Shaping an antibody Fv against DivK

A lysine near the C-terminus of DivK, the polar-differentiation response regulator from Chloroflexota, offers a binder a positive charge to pair with, a long side chain to lie against and a backbone open to hydrogen bonding. Here the binder is an antibody Fv with a heavy chain (HC) and a light chain (LC). All structures and binding effects below come from computation, not measurement.

The target sequence: MMSDKPIILYVEDDELSRQVMQMLVVRGMGNPNLTIWSSSENFQERLSQLTQKPTVILLDIHVPPYNGFQRYEMLRKHPDSHFHSVPVIALTASVMNDEVAQLKSLGLDGVIAKPVSQKAFPQLLQRVINGEKVWHIR

The starting Fv: VH: EVQLVQSGAEVKKPGSSVKVSCKASGGTLSGLGFSWVRQAPGQGLEWMGGIITDTGTANYAQKFQGRVTITADESTSTAYMELSSLRSEDTAVYYCARSPAYGFYLFSWGQGTLVTVSS VL: NFMLTQPHSVSESPGKTVTISCTRSSGDIEDFHVYWYQQRPGSAPTTVIYRDNQRPSGVPDRFSGSIDSSSNSASLTISGLKTEDEADYYCQSHEGKTRHVVFGGGTKLTVL

Co-folded model of the target and the binder:
């Protein structure tokens, strides 16, 4: 069931957004390998406890005081080196040029503006998995 | 920390085949792959292909298509590269390396395996 | 496919800074990640930069990577050169359609 499909970790505190992503990935893409976390409490410890390591991570970026940059840094500093190489896509409602430039400089694999397009997302995800950086802001 | 140990050096005749093994230990293998890179004497690095261990899906550089077969055995955490129809130009050190899914970043390199093709 | 072009050799004195370029022949360098590998004589390569500008654990912060979109190139910069930095350096990138990996031709760094 999981043999040829990416293992996706999605971090999202909004219940409706989690339900939409579940439907998009599991039903729309036929990919059952989706783990969704409703919060980022104990983020580094929870990453260590995963039995199935993600092949791509989707991070929702929230407005202050929540900072998705800090969570990205936690991945990069994680004791398990798997999380140094795993592709990371930031999901953001913010499309300010300064913020996008900052995200590019951190070495992320992509930024996708919310709301996430059901038509575009599978192709955007596949491009990132194929090693392309994706900046789908508008 | 992942460690990669490759099989020993080989001497082969032209027209034969060679199969090099690469065993991984430490860390998780799920969602990752192996790549094979060779280096002829005095030359640079040349990517041959890679495999995603979970699916067995392999991707080959155009130059080696039809002569190379890359496989993996998840149960033993071992990848294999077989190169057929050997020529003297295939004399090289063959490296394995770990890669993320779909074979892009090469991290954790094996020690290399010298394959000498001589008549 | 595309090519990555590196200078054949560079040299510089201990304590100084050197920059090794890596120019992409087709496609935009900024659309794909660049990786840098160090290879000492008789040894396997090791990674010194991944994802354009990130250092693996254990790589000194005097190693840095950058992208210049206007010249369609990447650079490896080594400051505070030490004699142990003498090695061959390879850049690497890839393309999305074929998922093929491409190495640059390599640069011999001599520390005099």
């Amino acid at each position: 069931m999981m043999s040829d499909k990416p293992i996706i970790l999605y971090v999202e505190d909004d219940e409706l957004s989690r339900q939409v992503m579940q439907m998009l990935v599991v039903r729309g893409m036929g990919n059952p390998n989706l783990t969704i976390w409703s919060s980022s409490e104990n983020f580094q410890e929870r990453l260590s406890q995963l039995t199935q390591k993600p092949t791509v991570i989707l991070l929702d970026i929230h407005v202050p005081p929540y900072n998705g940059f800090q969570r990205y840094e936690m991945l990069r500093k994680h004791p398990d080196s798997h999380f140094h190489s795993v592709p990371v896509i930031a999901l953001t409602a913010s499309v300010m040029n300064d913020e996008v430039a900052q995200l590019k400089s951190l070495g992320l694999d992509g930024v996708i503006a919310k709301p996430v397009s059901q038509k575009a997302f599978p192709q955007l995800l596949q491009r990132v998995i194929n090693g392309e950086k994706v900046w789908h802001i508008r | 920390e992942v460690q990669l140990v490759q099989s020993g050096a080989e001497v082969k005749k032209p027209g034969s085949s060679v199969k090099v093994s690469c065993k991984a230990s430490g860390g998780t293998l799920s969602g990752l792959g192996f790549s094979w890179v060779r280096q002829a004497p005095g030359q640079g690095l040349e990517w041959m292909g890679g495999i995603i261990t979970d699916t067995g899906t392999a991707n080959y550089a155009q130059k080696f298509q039809g002569r190379v077969t890359i496989t993996a055995d998840e149960s033993t955490s071992t990848a294999y590269m077989e190169l057929s129809s050997l020529r003297s130009e295939d004399t090289a050190v063959y490296y394995c390396a770990r890669s993320p899914a779909y074979g892009f970043y090469l991290f954790s390199w094996g020690q290399g395996t010298l394959v000498t093709v001589s008549s | 496919n595309f090519m990555l072009t590196q200078p054949h050799s560079v040299s510089e004195s201990p304590g100084k800074t050197v920059t090794i370029s890596c120019t992409r022949s087709s496609g935009d360098i900024e659309d794909f990640h660049v990786y840098w590998y160090q290879q000492r004589p008789g040894s396997a390569p090791t990674t010194v930069i991944y994802r354009d500008n990130q250092r693996p654990s254990g790589v000194p912060d005097r190693f840095s990577g950058s992208i210049d979109s206007s010249s369609n190139s990447a650079s490896l910069t080594i400051s505070g050169l030490k004699t142990e930095d003498e090695a061959d350096y390879y850049c690497q990138s890839h393309e999305g359609k074929t998922r093929h990996v491409v190495f640059g031709g390599g640069t011999k760094l001599t520390v005099l």

Numbering runs sequentially along each chain, not by an antibody scheme. Binder residues carry the prefix HC or LC, and unprefixed residues belong to the target. At the start, the lysine, Lys133, forms a salt bridge with LC Asp52 and hydrogen bonds with the backbone of CDR-L1. Asp109 meets LC His33 and LC Arg51, while CDR-H3 rests against Ile129, Asn130 and Gly131. Each variant is built on and compared with the baseline, the best design so far.

The first variant has threonine in place of LC Arg51, a CDR-L2 residue that forms a salt bridge with Asp109 and a hydrogen bond to the Ser85 backbone. The substitution seems to hurt predicted binding badly and is dropped. No reliable model of the complex emerges. Threonine is short and neutral, so it probably can neither reach the carboxylate nor balance its charge.

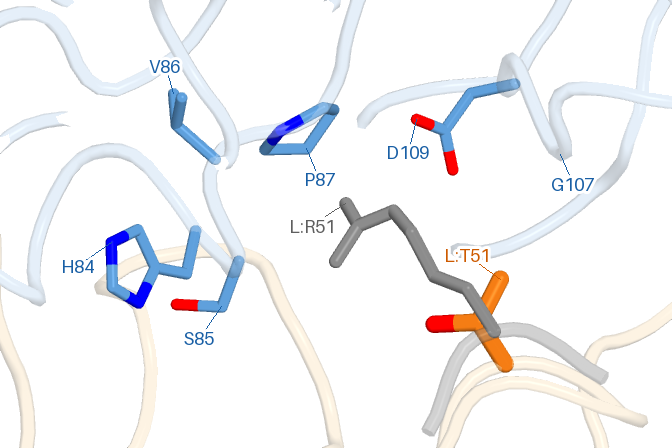
Threonine (new, orange) in place of LC Arg51 (old, gray), with target residues in blue, including Ser85, Gly107 and Asp109. Throughout, dashed lines are the polar contacts of just the one model drawn; the discussion ignores those that don't recur across predictions.

Next comes serine in place of HC Gly103, which sits in CDR-H3 without any lasting hold on the target. Under this substitution, predicted affinity goes up, and the variant becomes the baseline. The serine hydrogen bonds to Ser85, and LC Arg51 gains a bond to the Gly107 backbone, although HC Thr55 leaves Ser3. A small hydroxyl side chain appears to supply a polar partner without crowding the interface.

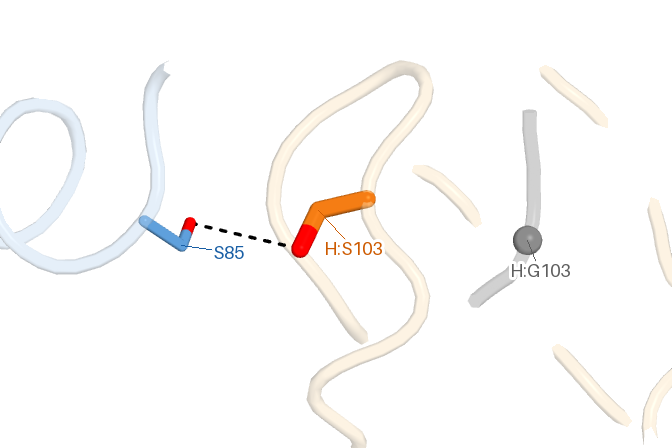
Serine in place of HC Gly103 beside Ser85, with the earlier binder laid onto the new pose.

In CDR-L1, valine is tried in place of LC His33, which hydrogen bonds to Asp109 and lies against Lys133. The binder bearing it is predicted to fall far below the baseline and is discarded. Its position on the target is uncertain, but valine has neither a polar group nor a flat ring, so it plausibly fills neither role.

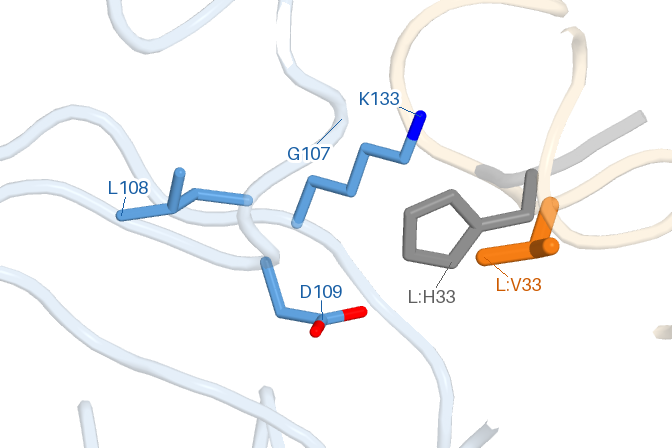
Valine in place of LC His33, with Gly107, Leu108, Asp109 and Lys133.

Another variant puts tyrosine in place of both LC Arg51 and LC Asp52, and leucine in place of LC Arg99 in CDR-L3. The first two are the salt-bridge partners of Asp109 and Lys133, while LC Arg99 touches Met2 and bonds to the Ile129 backbone. Against the baseline, this variant loses heavily on computed affinity and is set aside. It has no dependable bound structure. Removing the charge pairs is a likely cause, though the substitutions cannot be weighed separately here.

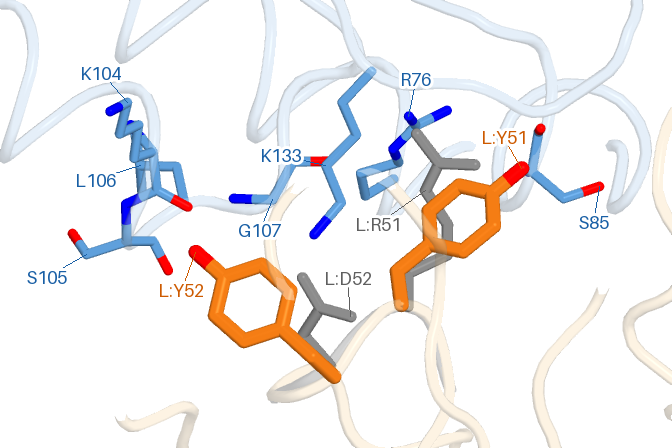
Tyrosines in place of LC Arg51 and LC Asp52, laid onto the earlier design's pose, with Arg76, Ser85, Gly107 and Lys133.

Now consider tyrosine in place of LC Phe32, arginine in place of LC Asn53 and phenylalanine in place of LC Arg99. LC Phe32 rests on Glu132 and bonds through its backbone to Lys133, LC Asn53 grazes Ser105, and LC Arg99 meets Met2 and Ile129. The combination seems to do great harm to predicted binding, so the baseline stands. With no trustworthy pose to inspect, the loss cannot be traced to one substitution.

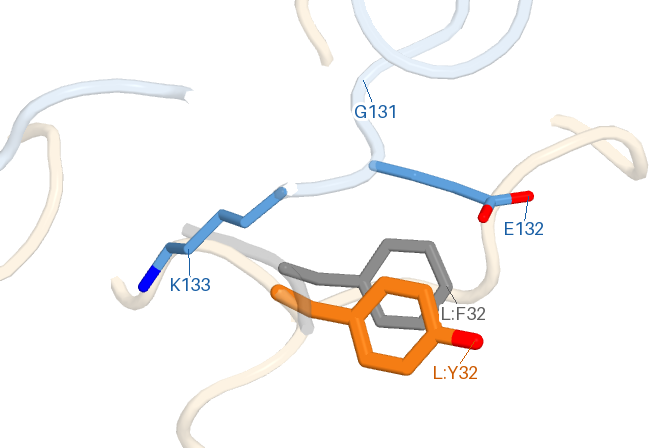
Tyrosine in place of LC Phe32, with Gly131, Glu132 and Lys133.

The next variant carries serine in place of HC Thr55, glycine in place of LC Phe32 and isoleucine in place of LC Arg51. The threonine, in CDR-H2, now has no stable contact, whereas the phenylalanine covers Glu132 and the arginine pairs with Asp109. Under these substitutions, modelled affinity drops steeply, and none is kept. The complex cannot be modelled with confidence. Losing the arginine may be enough, as in the first variant, but glycine also removes a ring and may loosen CDR-L1.

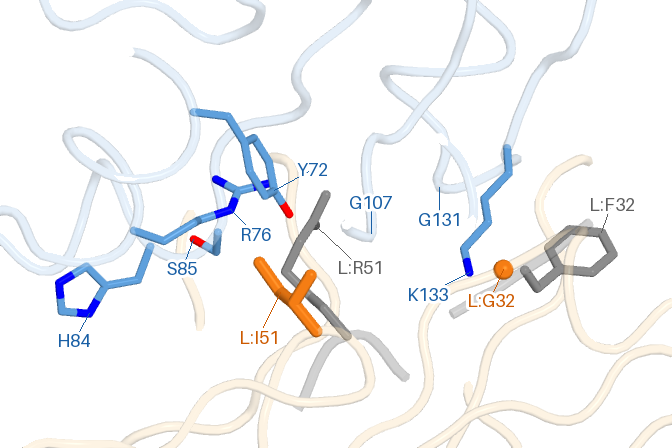
Isoleucine in place of LC Arg51 and glycine in place of LC Phe32, with Ser85, Gly107, Gly131 and Lys133.

Aspartate in place of HC Gly31 (CDR-H1) is then combined with tyrosine in place of HC Pro100 (CDR-H3) and arginine in place of LC Gln54 (CDR-L2). The glycine makes no regular contact, and the proline and glutamine only brush Ser85 and Leu106, respectively. The binder bearing this set is predicted to outperform the baseline and replaces it.

HC Asp31 just reaches Lys53, and HC Tyr100 hydrogen bonds to Ser81 while lying against it and His82. LC Arg54 bonds to Tyr72 and to the backbones of His84 and Gly107, and it rests on Arg76 despite their like charges. Longer side chains seem to engage surface that was out of reach, with the arginine's hydrogen bonds perhaps offsetting the repulsion. The credit belongs to the set as a whole.

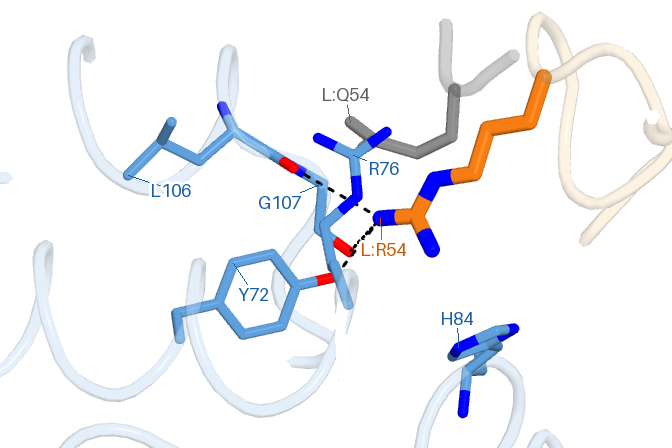
Arginine in place of LC Gln54, with Tyr72, Arg76, His84, Leu106 and Gly107.

Lysine in place of HC Ser99 alters a CDR-H3 position with no persistent target contact. Against the baseline, the variant loses on predicted affinity and is not adopted. The lysine finds no partner either, but other contacts shift. HC Phe104 leaves Gly131, LC Arg54 loses its bond to His84, and LC Asp31 is no longer close to Glu132, while HC Tyr100 gains Ser85 and LC Asn53 bonds to the Ser105 backbone. These mixed changes do not clearly explain the result.

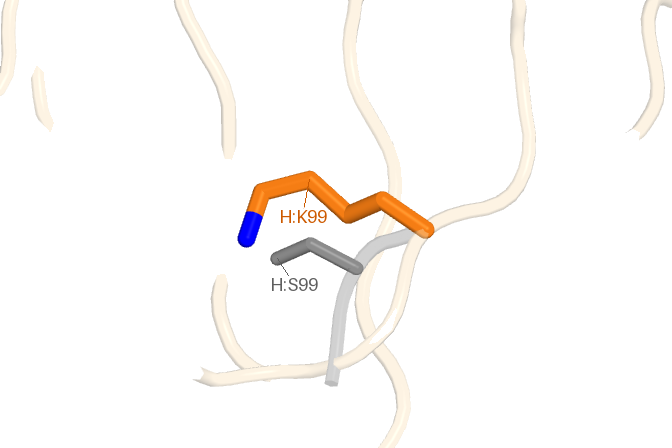
Lysine in place of HC Ser99, with no target residue near enough to be drawn.

Tyrosine in place of LC Arg51 is now tested alone. In this baseline the arginine pairs with Asp109 and bonds to the Gly107 backbone. The substitution seems to hurt computed binding severely and is rejected. No convincing pose is found. Since a large polar ring and a small threonine both fail here, the position probably needs arginine's charge and reach.

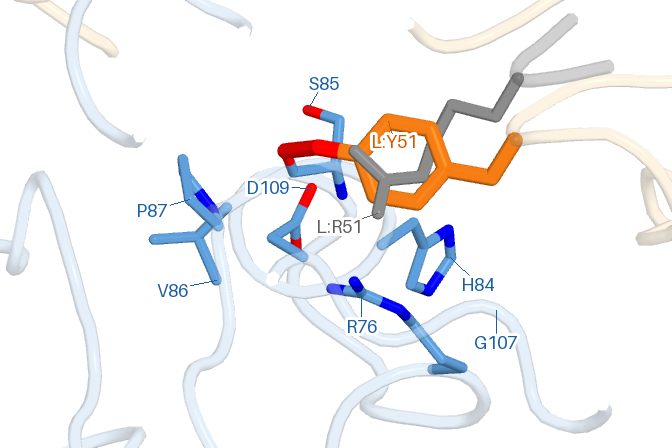
Tyrosine in place of LC Arg51, with Arg76, Ser85, Gly107 and Asp109.

A further variant has valine in place of HC Thr57, leucine in place of HC Phe104 and arginine in place of LC Gly96. The threonine, in CDR-H2, touches Met1, the phenylalanine lies on Asn130 and Gly131, and the glycine, in CDR-L3, bonds through its backbone to Asn130. Under these substitutions, predicted affinity goes far down, and the baseline stays. The bound arrangement is unresolved. A bulky arginine and the loss of a flat ring could each disturb the fit around Asn130.

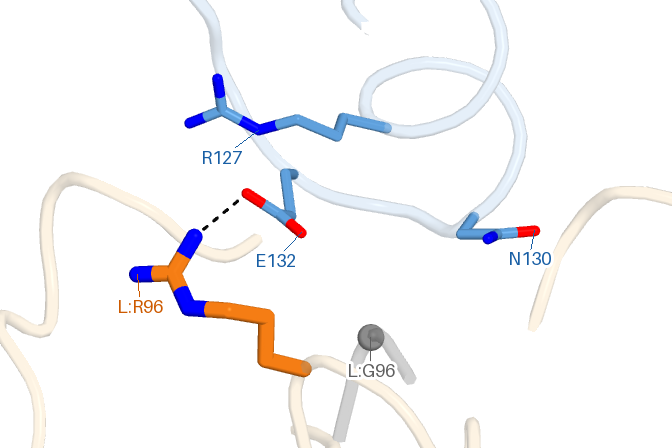
Arginine in place of LC Gly96, with Arg127, Asn130 and Glu132.

Serine in place of HC Thr57 comes next, with phenylalanine in place of HC Tyr102 and tyrosine in place of HC Phe104. The threonine touches Met1, HC Tyr102 rests on the target's Ser3 and Thr55, and HC Phe104 covers Asn130 and Gly131. The binder bearing these substitutions is predicted to underperform the baseline by a wide margin and is dropped.

HC Ser57 lets go of Met1, which HC Ile52 picks up, and LC Arg99 loses its bond to Ile129. Yet HC Phe102 nestles against the target's Thr55, His82, Ser85, Val86 and Pro87, and HC Tyr104 keeps the old packing while adding a bond to the Asn130 backbone. The contacts do not account for so large a loss: an interface can look fuller and still fare worse.

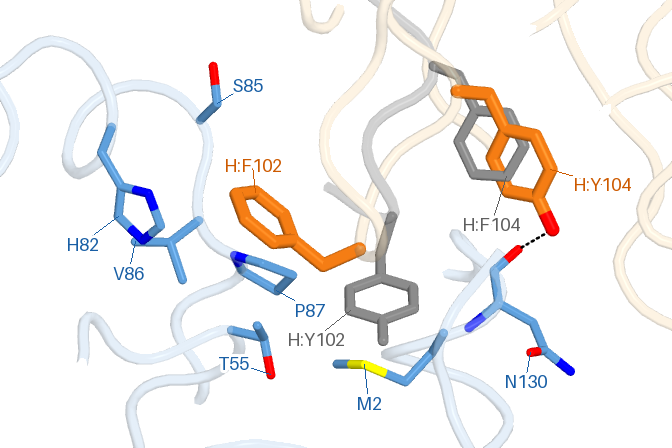
Phenylalanine in place of HC Tyr102 and tyrosine in place of HC Phe104, with the target's Thr55, His82, Ser85, Pro87 and Asn130.

Lysine in place of HC Ser99 returns, together with asparagine in place of both LC Asp31 and LC His94. The serine has no steady partner. LC Asp31 bonds backbone to backbone with Lys133 but sits near the like charge of Glu132, and LC His94, in CDR-L3, touches Gly131 and bonds to its backbone. Against the baseline, this variant wins decisively on predicted affinity, and all three substitutions are carried forward.

LC Asn31 keeps the backbone bond without the negative charge, and LC Asn94 bonds to the Asn130 backbone. HC Asp31 settles onto the target's Ile7 and Thr55, and HC Tyr100 onto Ser85, while HC Thr57 leaves Met1 and LC Arg99 loses its bond to Ile129. HC Lys99 still has no partner and is unfavorable alone, so the gain probably comes from the asparagines or from the combination. Relief of repulsion near Glu132 may contribute, but no variant isolates it.

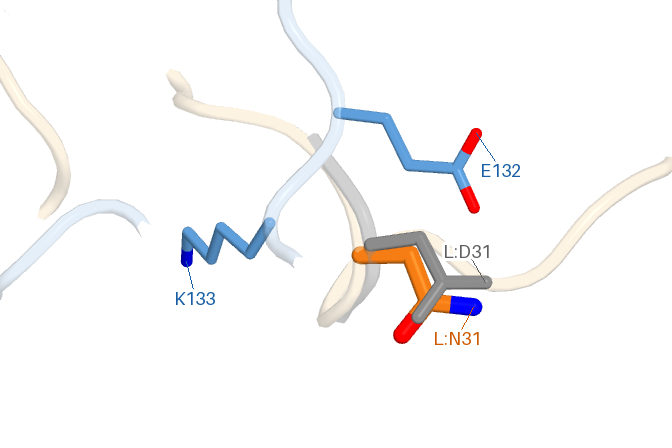
Asparagine in place of LC Asp31, with Glu132 and Lys133.

On this baseline, methionine goes in place of HC Tyr100, and tyrosine in place of both LC Asp52 and LC Arg54. HC Tyr100 engages Ser81, His82 and Ser85, LC Asp52 pairs with Lys133, and LC Arg54 bonds to Tyr72 and the backbones of His84, Leu106 and Gly107. The set seems to weaken predicted binding greatly and is not kept. No credible complex results, plausibly because a salt bridge and a hydrogen-bond network are disrupted together.

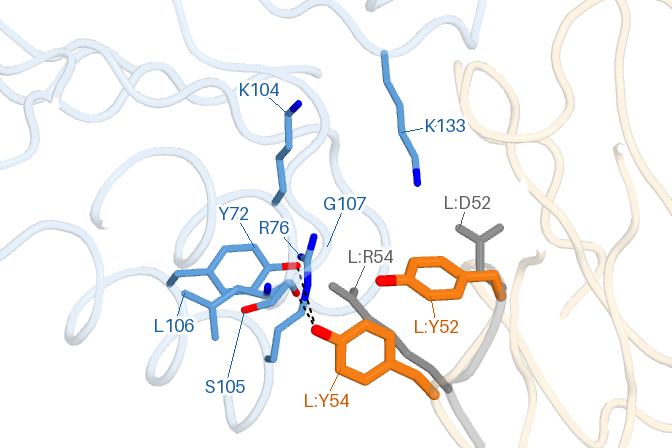
Tyrosines in place of LC Arg54 and LC Asp52, with Tyr72, Arg76, Leu106, Gly107 and Lys133.

Another variant combines tryptophan in place of HC Thr28, histidine in place of LC Asn31 and glutamine in place of LC Asp52. The threonine, in CDR-H1, skims Lys53, while the LC residues hold Lys133 by its backbone and its charge, respectively. Under these substitutions, expected affinity falls sharply, and the baseline is retained. The Fv cannot be placed reliably. Neutral glutamine cannot form the salt bridge, which is a likely cause, although the larger rings may also interfere.

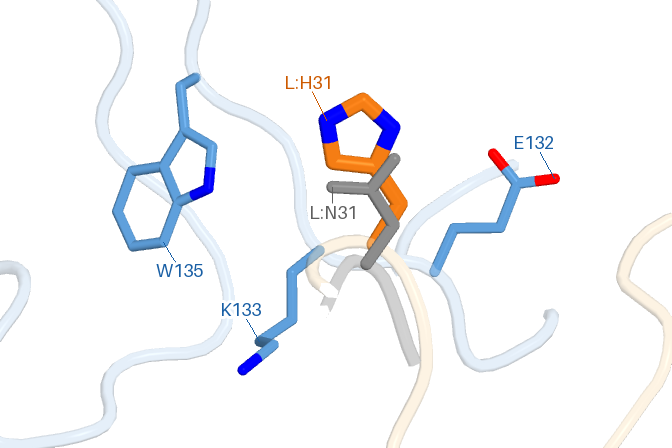
Histidine in place of LC Asn31, with Glu132, Lys133 and Trp135.

The best design overall therefore carries HC Asp31, HC Lys99, HC Tyr100, HC Ser103, LC Asn31, LC Arg54 and LC Asn94. Its interface is modelled with confidence, and it is predicted to bind far better than the starting Fv.

Its sequence: VH: EVQLVQSGAEVKKPGSSVKVSCKASGGTLSDLGFSWVRQAPGQGLEWMGGIITDTGTANYAQKFQGRVTITADESTSTAYMELSSLRSEDTAVYYCARKYAYSFYLFSWGQGTLVTVSS VL: NFMLTQPHSVSESPGKTVTISCTRSSGDIENFHVYWYQQRPGSAPTTVIYRDNRRPSGVPDRFSGSIDSSSNSASLTISGLKTEDEADYYCQSNEGKTRHVVFGGGTKLTVL

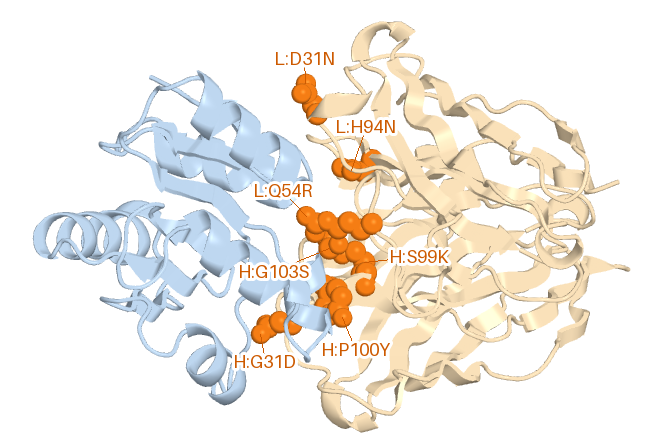
The whole final complex, with the target pale blue, the binder pale orange and the side chains that differ from the start as orange spheres.

The predictions favor a binder that complements Asp109 and Lys133. The clearest evidence, from single substitutions, supports a long positive side chain at LC Arg51 and a hydrogen-bonding ring at LC His33. The negative charge of LC Asp52 also appears important, though it is only ever replaced alongside other residues. Nearby, the favored design keeps the CDR-L1 backbone against Lys133, a neutral LC Asn31 beside Glu132, flat rings at LC Phe32 and HC Phe104, and compact residues at LC Asn94 and LC Gly96 facing Asn130.

Around this core, the predictions favor polar side chains that reach a partner: LC Arg54 toward Tyr72 and the adjacent backbone, and HC Tyr100 toward Ser81 and His82, both supported only in combination. HC Ser103 helps when introduced, although its bond to Ser85 is not evident in the final model. They disfavor replacing the charged and polar anchors with hydrophobic or bulky neutral residues, and they warn against assuming that conservative changes, such as exchanging the rings of HC Tyr102 and HC Phe104, are harmless.